# A nanobody against a muconolactone Delta-isomerase family protein

A glutamate sits on a helix of our target, beside a cluster of greasy side chains. The target is a muconolactone Delta-isomerase family protein from Aurantimicrobium, possibly a single domain of it, and the binder is a nanobody. Every structure and outcome here is computed rather than measured.

Target: MSEFMVISTFKPGTDMSDVMKVVEEEKLKVKELQAAGRMGQIFLAVPQGKVFINLDAEDAVAAEAAVKELPMSAWWDLEVFTLSGKA

Starting nanobody: EVQLVESGGGLVQPGGSLRLSCTASGMISGLNVMGWYRQAPGNQRELAATINNDGVTKYADSVKGRFTISRDKNTVYLQMNSLKPEDTAVYYCHLFELAYLGGAKTYWGQGTQVTVSS

In silico complex, binder last:
């Protein structure tokens, strides 16, 4: 298991009314993944439309796949970073 | 907290024009919709025009071709041309934003009276 940060950015042209339809499903899925120890803290850069998601996963592909379980990932561009440690 | 500051209402003759403005103060989400709703006496509040953070607009059928909404960052403008007595209403600036799991938040201005005299 390794630690990752996945940076999720809402794509240009995202229709907020569509995203709103899945907010409750998103909340439930985040709670599920956090309870399972697969997802850690989530940080928001709200004015920039970015969501920073900490994950524990076997590799970067698995980290990305875990984020894609979130309904809102349908509107995200993802960047995956392997974390080497804390400063 | 976000506050909406509206201006531009007033009294005009039929066929006249008015320009409304609204500025959102404070930090707002990059995923938002701003615009105007209106409420005539005895009616429910209804959408007039909205514009999202990417500049995509929506208009009520009753105002299409006469009203134009535009946006410069956190300030929205409603150009109202060819005004009719039935456009008489209180016009409320509206902000709708999504803060991820913080949910959706809705803000309303205090309202600006537009009166089109017959």

Numbering runs sequentially along each chain, not by an antibody scheme. In each round, a script makes substitutions in the incumbent, the best nanobody so far.

## CDR1 and CDR3 across the site

Where does a variant with glycine 30 to methionine, leucine 31 to valine and tyrosine 100 to isoleucine stand? Behind the starting design in predicted binding. Originally, Gly30 in CDR1 makes a backbone hydrogen bond with the target's Val46, and Leu31 rests on its Phe10 and Met16. Tyr100 in CDR3 hydrogen-bonds to that glutamate, Glu26, in a pocket lined by the target's Ile42, Leu44, Val51, Met72 and Trp76. The variant has no reliable pose, and we cannot apportion blame.

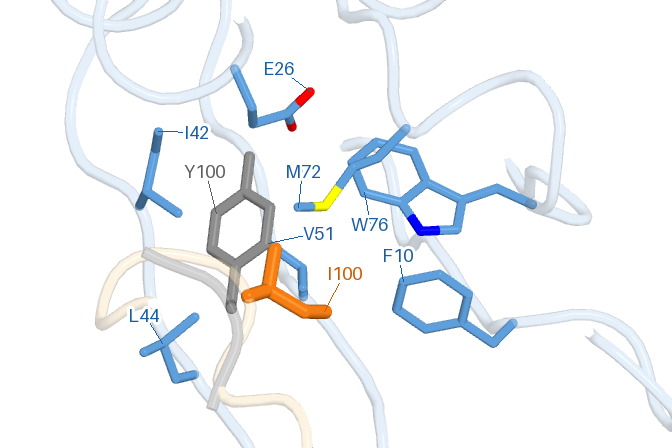
Tyrosine 100 to isoleucine, with the old side chain gray, the new one orange, and target residues including Glu26 and Trp76 blue. Only one of the repeated predictions is pictured each time, with dashes for its possible hydrogen bonds; some don't hold up in repeat predictions, and the text doesn't count them.

Suppose we change asparagine 32 to lysine: would the nanobody bind more poorly? Yes, it is predicted to. This CDR1 asparagine only grazes the target's Met16, and with lysine no dependable pose emerges. A long, charged side chain may disturb the loop, but the contacts do not tell us.

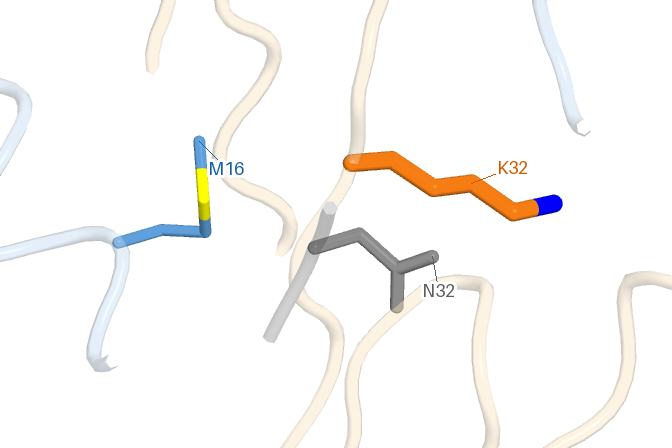
Asparagine 32 to lysine beside the target's Met16.

Can you tell me whether phenylalanine 96 to glutamate is likely to hurt? No, it is predicted to help greatly, and it gives us a new incumbent. In CDR3, Phe96 lies against the target's Met16 and Met20; glutamate keeps only Met16, while the nanobody's Leu98 gains the target's Phe10. Perhaps removing the ring lets the loop settle better.

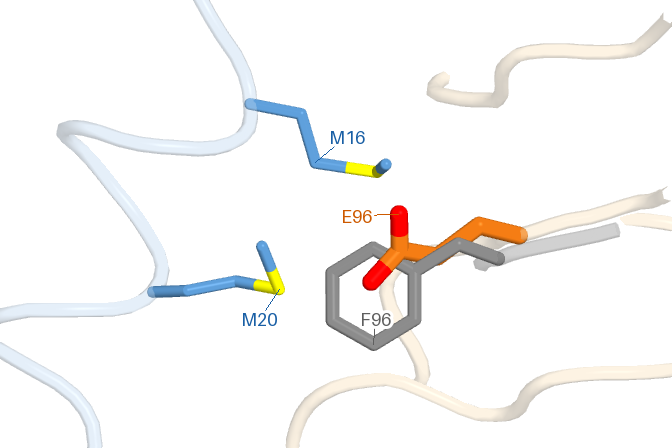
Phenylalanine 96 to glutamate near the target's Met16 and Met20.

Do glycine 30 to serine, leucine 98 to phenylalanine and glycine 102 to glutamate leave affinity intact? Predicted affinity actually rises, and all three are carried forward. Ser30 keeps the backbone bond to the target's Val46 and adds a hydrogen bond to its Gly49 backbone. Phe98 retains leucine's contacts with the target's Phe10, Met16 and Val19 and extends to Met20 and Met72. Position 102 makes no steady contact either way, and the nanobody's Val33 leaves Met16. Flexible methionines pack well around aromatic rings, though we cannot credit the ring alone.

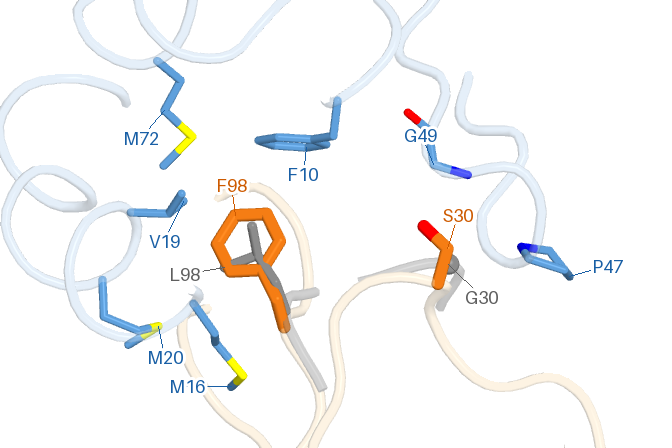
Leucine 98 to phenylalanine and glycine 30 to serine, with target residues including Phe10, Met20, Gly49 and Met72.

What do methionine 27 to threonine, phenylalanine 98 to isoleucine and glycine 103 to tryptophan do? They severely impair predicted binding. In the incumbent, Met27 in CDR1 covers the target's Val46 and Pro47, Phe98 spans its methionine-rich patch, and Gly103 skims its Met20 and Val23. The variant cannot be placed confidently. Lost hydrophobic coverage and crowding by tryptophan are both plausible causes.

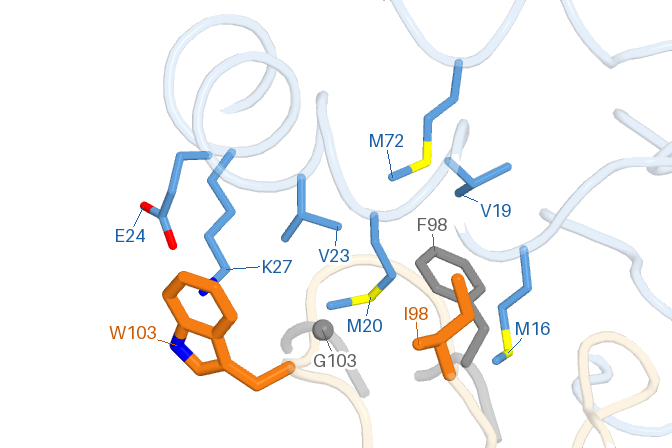
Phenylalanine 98 to isoleucine and glycine 103 to tryptophan, with target residues including Met16, Met20 and Val23.

## Around the target's Met16 and Val46

Is valine 33 to threonine likely to be harmful? No, it is predicted to be neutral, so the incumbent stays. Neither of these similarly shaped CDR1 residues touches the target steadily. Nearby, Leu31 trades the target's Thr14 for Gly49, while Glu96 and Leu101 lose the target's Met16 and Val30 respectively, at no evident cost.

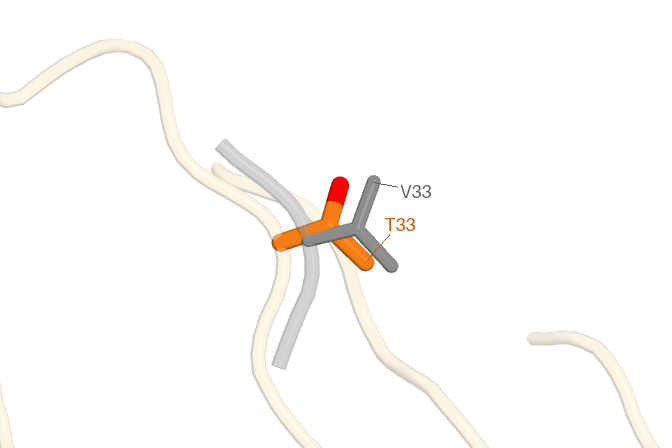
Valine 33 to threonine, with no target residue close enough to draw.

Where does alanine 99 to isoleucine put us? Level with the incumbent in predicted binding, so it is not adopted here. Alanine has no steady partner, whereas isoleucine reaches the target's Val46. Phe98 also gains the target's Val23, but Leu101 loses its Glu26. An added hydrophobic contact need not mean a better design.

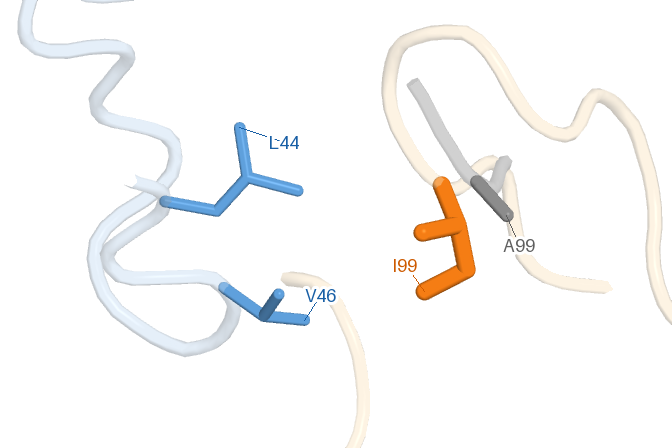
Alanine 99 to isoleucine near the target's Leu44 and Val46.

Suppose we change leucine 31 to phenylalanine: would binding suffer? Yes, the predicted loss is large. Leucine lies on the target's Phe10 and Thr14, the ring on Phe10 and Met16. Meanwhile Ser30 loses its backbone bond to the target's Val46, Asp54 in CDR2 its bond to the Gly13 backbone, and Glu96 its contact with Met16. This particular ring seems to settle in a way that displaces its neighbours.

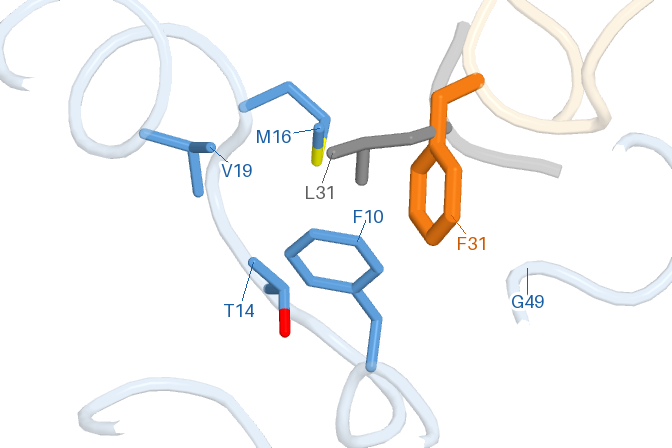
Leucine 31 to phenylalanine, with target residues including Phe10, Thr14 and Met16.

Would you expect aspartate 54 to serine, glutamate 97 to glutamine and alanine 99 to isoleucine to hurt? They are predicted to help, and this variant becomes the incumbent. Ser54 gives up aspartate's bond to the target's Gly13, and position 97 still only brushes its Met16. Ile99 again meets the target's Val46, with Phe98 gaining Val23 and Leu101 losing Glu26; Ser30 loses its backbone bond to Val46. The contacts do not explain the gain. Since isoleucine alone was neutral, shedding negative charge may matter.

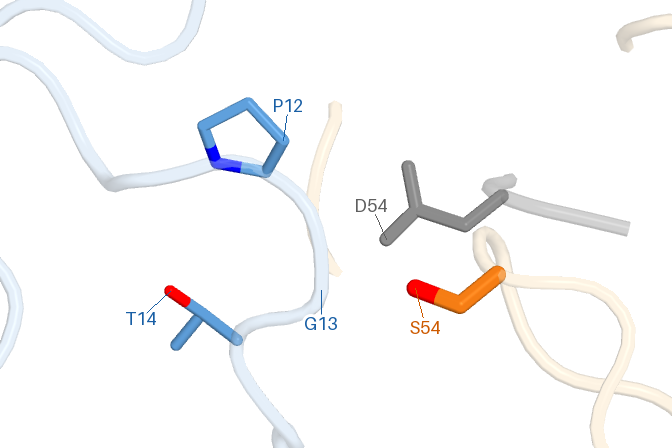
Aspartate 54 to serine beside the target's Pro12, Gly13 and Thr14.

Is affinity intact after serine 30 to tyrosine, phenylalanine 98 to tyrosine and leucine 101 to lysine? No, predicted affinity drops. Where serine now barely makes contact, Tyr30 leans on the target's Phe10 and Gly49 and restores the backbone bond to Val46. But Tyr98 loses Phe10, and Lys101 keeps the target's Val30 while losing its Lys27. A hydroxyl in a greasy patch, or one lysine near another, could be responsible.

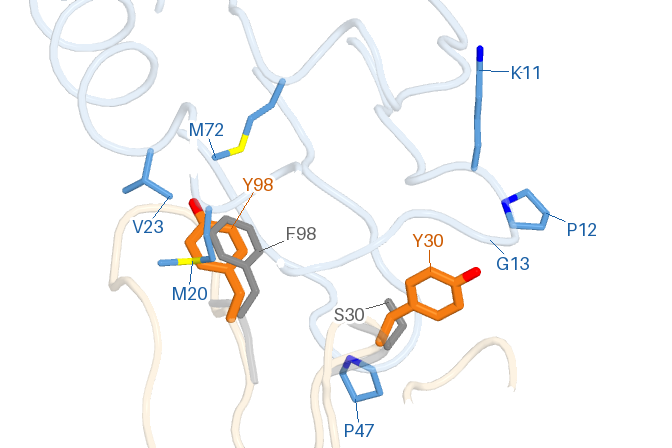
Phenylalanine 98 to tyrosine and serine 30 to tyrosine, with target residues including Met20, Val23, Pro47 and Met72.

How do isoleucine 28 to proline, serine 30 to arginine and glycine 103 to proline affect binding? They weaken it in the prediction. Arg30 adds hydrogen bonds to the backbone of the target's Phe10 and Gln48, but Pro28 only skims its Pro47, and Pro103 loses glycine's faint contacts. The nanobody's Met27 also leaves Val46, and Phe98 leaves Val23. Prolines restrict the backbone and may bend these loops unfavorably.

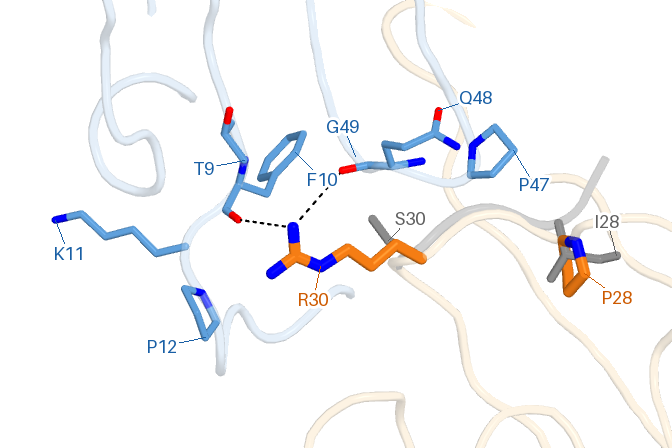
Serine 30 to arginine and isoleucine 28 to proline, with target residues including Phe10, Pro47 and Gln48.

## The Glu26 pocket and its surroundings

Is tyrosine 100 to leucine likely to be harmful? Yes, very harmful to predicted binding. Leucine still touches the target's Leu44, Val51 and Met72, but loses Ile42, Trp76 and Glu26, hydrogen bond included. Being hydrophobic is apparently not enough to fill this pocket.

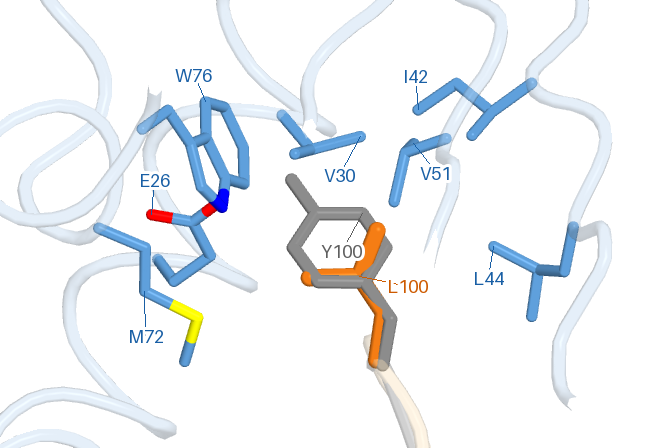
Tyrosine 100 to leucine among target residues including Glu26, Leu44 and Trp76.

Where does tyrosine 100 to glutamate stand against the incumbent? Far behind in predicted binding. Packing shrinks to the target's Leu44 and Val51, and a negative charge now sits near its Glu26, where tyrosine offered a hydrogen bond. Repulsion probably compounds the poor fit, despite new contacts from Leu31 to the target's Met16 and from Leu101 to its Ile42.

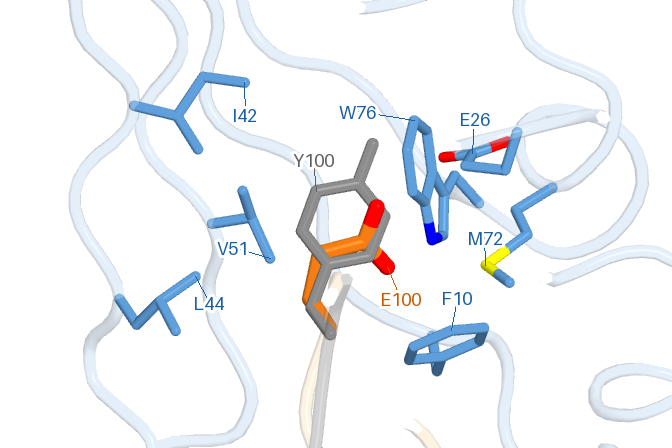
Tyrosine 100 to glutamate, with target residues including Glu26, Leu44 and Val51.

Suppose we combine asparagine 32 to histidine, valine 33 to leucine and glutamate 96 to glutamine: is the binder poorer? No, it is predicted to be about as good, and the incumbent remains. His32 grazes the target's Met16 as asparagine did, Leu33 has no steady contact, and Gln96 rests on Met16 as glutamate did. Ser30 regains its backbone bond to the target's Val46. Position 96 seems not to need a charge.

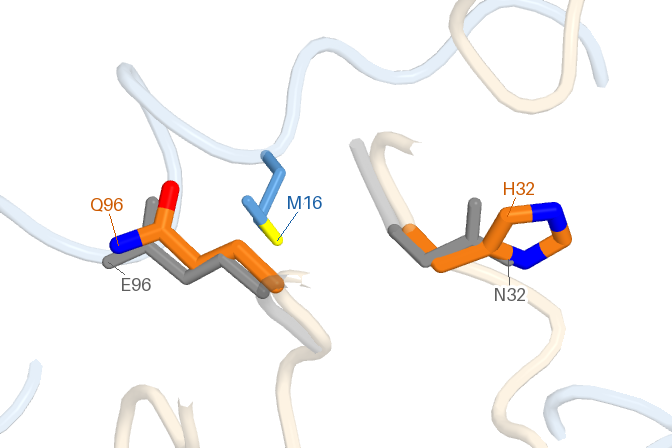
Glutamate 96 to glutamine and asparagine 32 to histidine near the target's Met16.

Could you say whether leucine 31 to tyrosine, glutamine 97 to methionine and tyrosine 100 to isoleucine would hurt? Yes, the prediction is that they hurt badly. Tyr31 trades the target's Thr14 for Met16 and Gly49, and both it and Ser30 bond to the Gly49 backbone. Met97 and Glu96 come away from Met16. Ile100 gains the target's Phe10 but loses Ile42 and Glu26, making it the likeliest cause, given how leucine fared there.

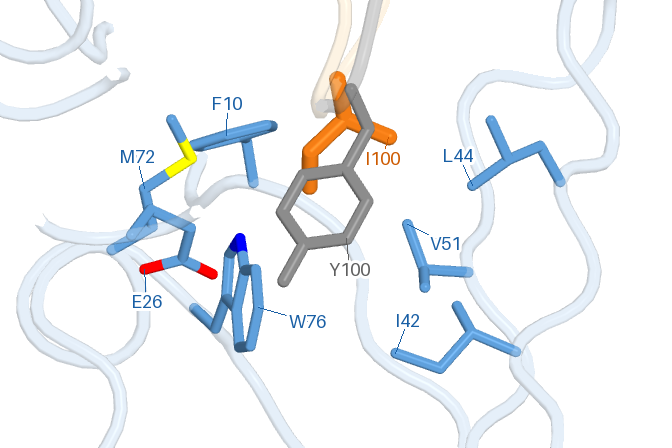
Tyrosine 100 to isoleucine, with target residues including Phe10, Glu26 and Ile42.

Does affinity stay intact with methionine 27 to tyrosine, phenylalanine 98 to tyrosine and leucine 101 to asparagine? No, predicted affinity falls steeply. Tyr27 keeps the target's Pro47 but not Val46, and Tyr98 again loses its Phe10. Asn101 barely reaches the target's Lys27 and leaves Val30. Each substitution gives up hydrophobic packing, and their shares cannot be separated.

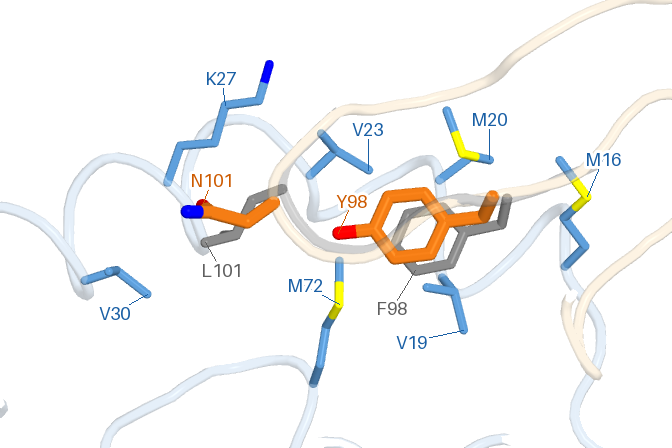
Phenylalanine 98 to tyrosine and leucine 101 to asparagine, with target residues including Met20, Lys27 and Val30.

What do leucine 31 to tyrosine, serine 54 to aspartate and glutamate 96 to serine do? They leave predicted binding about unchanged, and we keep the incumbent. Tyr31 packs against the target's Phe10 and Gly49 and bonds to the backbone of both, while Ser30 bonds to its Val46 and Gly49. Asp54 and Ser96 have no steady contact, and Phe98 loses the target's Val23. So a ring can fit at 31, perhaps when a hydroxyl anchors it, though the accompanying substitutions may also compensate.

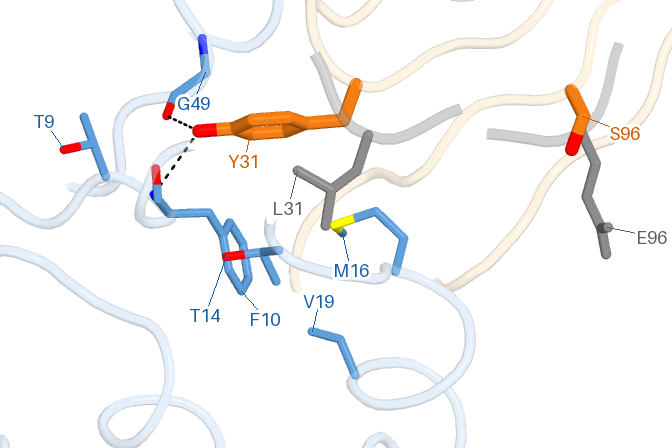
Leucine 31 to tyrosine and glutamate 96 to serine, with target residues including Phe10, Met16 and Gly49.

Is tyrosine 100 to phenylalanine likely to be harmful? Yes, predicted binding weakens, though less than with leucine or glutamate. The ring keeps all its packing partners and loses only the hydrogen bond to the target's Glu26. We can infer that both ring and hydroxyl contribute.

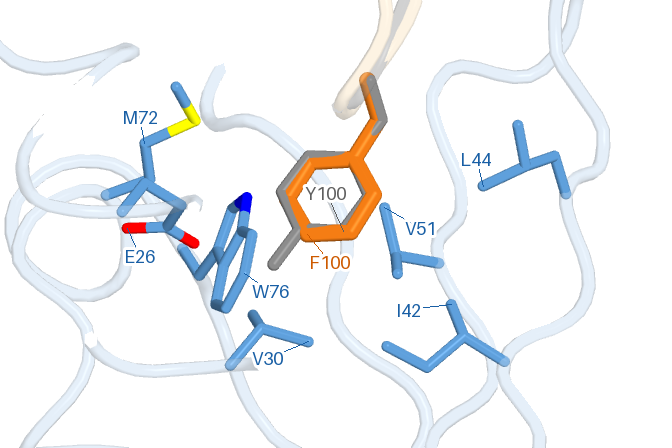
Tyrosine 100 to phenylalanine among target residues including Glu26, Met72 and Trp76.

Where does a variant with serine 54 to aspartate, glutamate 96 to phenylalanine and glutamine 97 to glutamate stand? Behind the incumbent in predicted binding. Asp54 recovers its bond to the target's Gly13, Phe96 regains Met20, Glu97 still brushes Met16, and Ser30 bonds to Val46 and Gly49. Yet Met27, Phe98 and Leu101 lose the target's Val46, Phe10 and Val30 respectively. This fits the idea that a ring at 96 keeps position 98 off Phe10, although the restored charges may contribute.

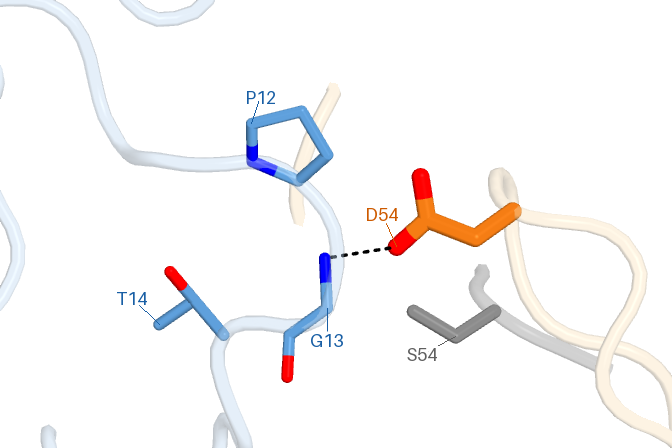
Serine 54 to aspartate near the target's Pro12, Gly13 and Thr14.

## The whole interface

The best design comes from round nine and carries Ser30, Ser54, Glu96, Gln97, Phe98, Ile99 and Glu102. It is predicted to bind far better than the start, with moderate confidence in the modelled interface.

Final nanobody: EVQLVESGGGLVQPGGSLRLSCTASGMISSLNVMGWYRQAPGNQRELAATINNSGVTKYADSVKGRFTISRDKNTVYLQMNSLKPEDTAVYYCHLEQFIYLEGAKTYWGQGTQVTVSS

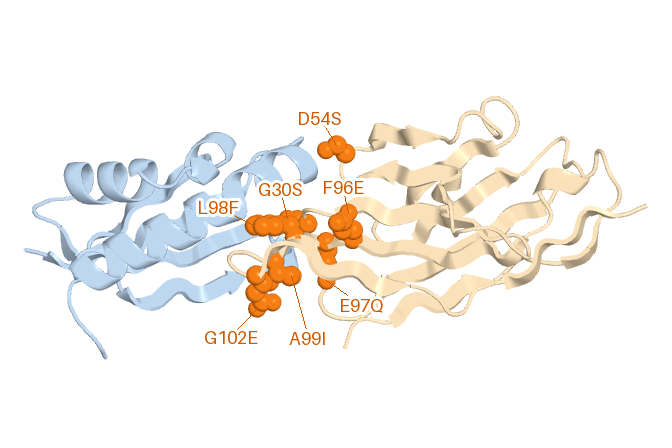
The final complex, with the target pale blue, the nanobody pale orange, and side chains that differ from the start as orange spheres.

What does this target want? Most clearly, the predictions favor tyrosine at nanobody position 100, its ring filling the hydrophobic pocket and its hydroxyl meeting the target's Glu26. On evidence from combined substitutions, they favor phenylalanine at 98 across the target's Phe10 and methionines, leucine at 101 against its Lys27 and Val30, and methionine at 27 over its Val46 and Pro47. Leucine suits position 31, with tyrosine tolerated in one combination, and position 96 does best with a polar, non-aromatic side chain.

The predictions argue against aliphatic or acidic residues at 100, phenylalanine at 31 or 96, and lysine at 32. They also discourage trading central hydrophobic packing for extra hydrogen bonds at the rim.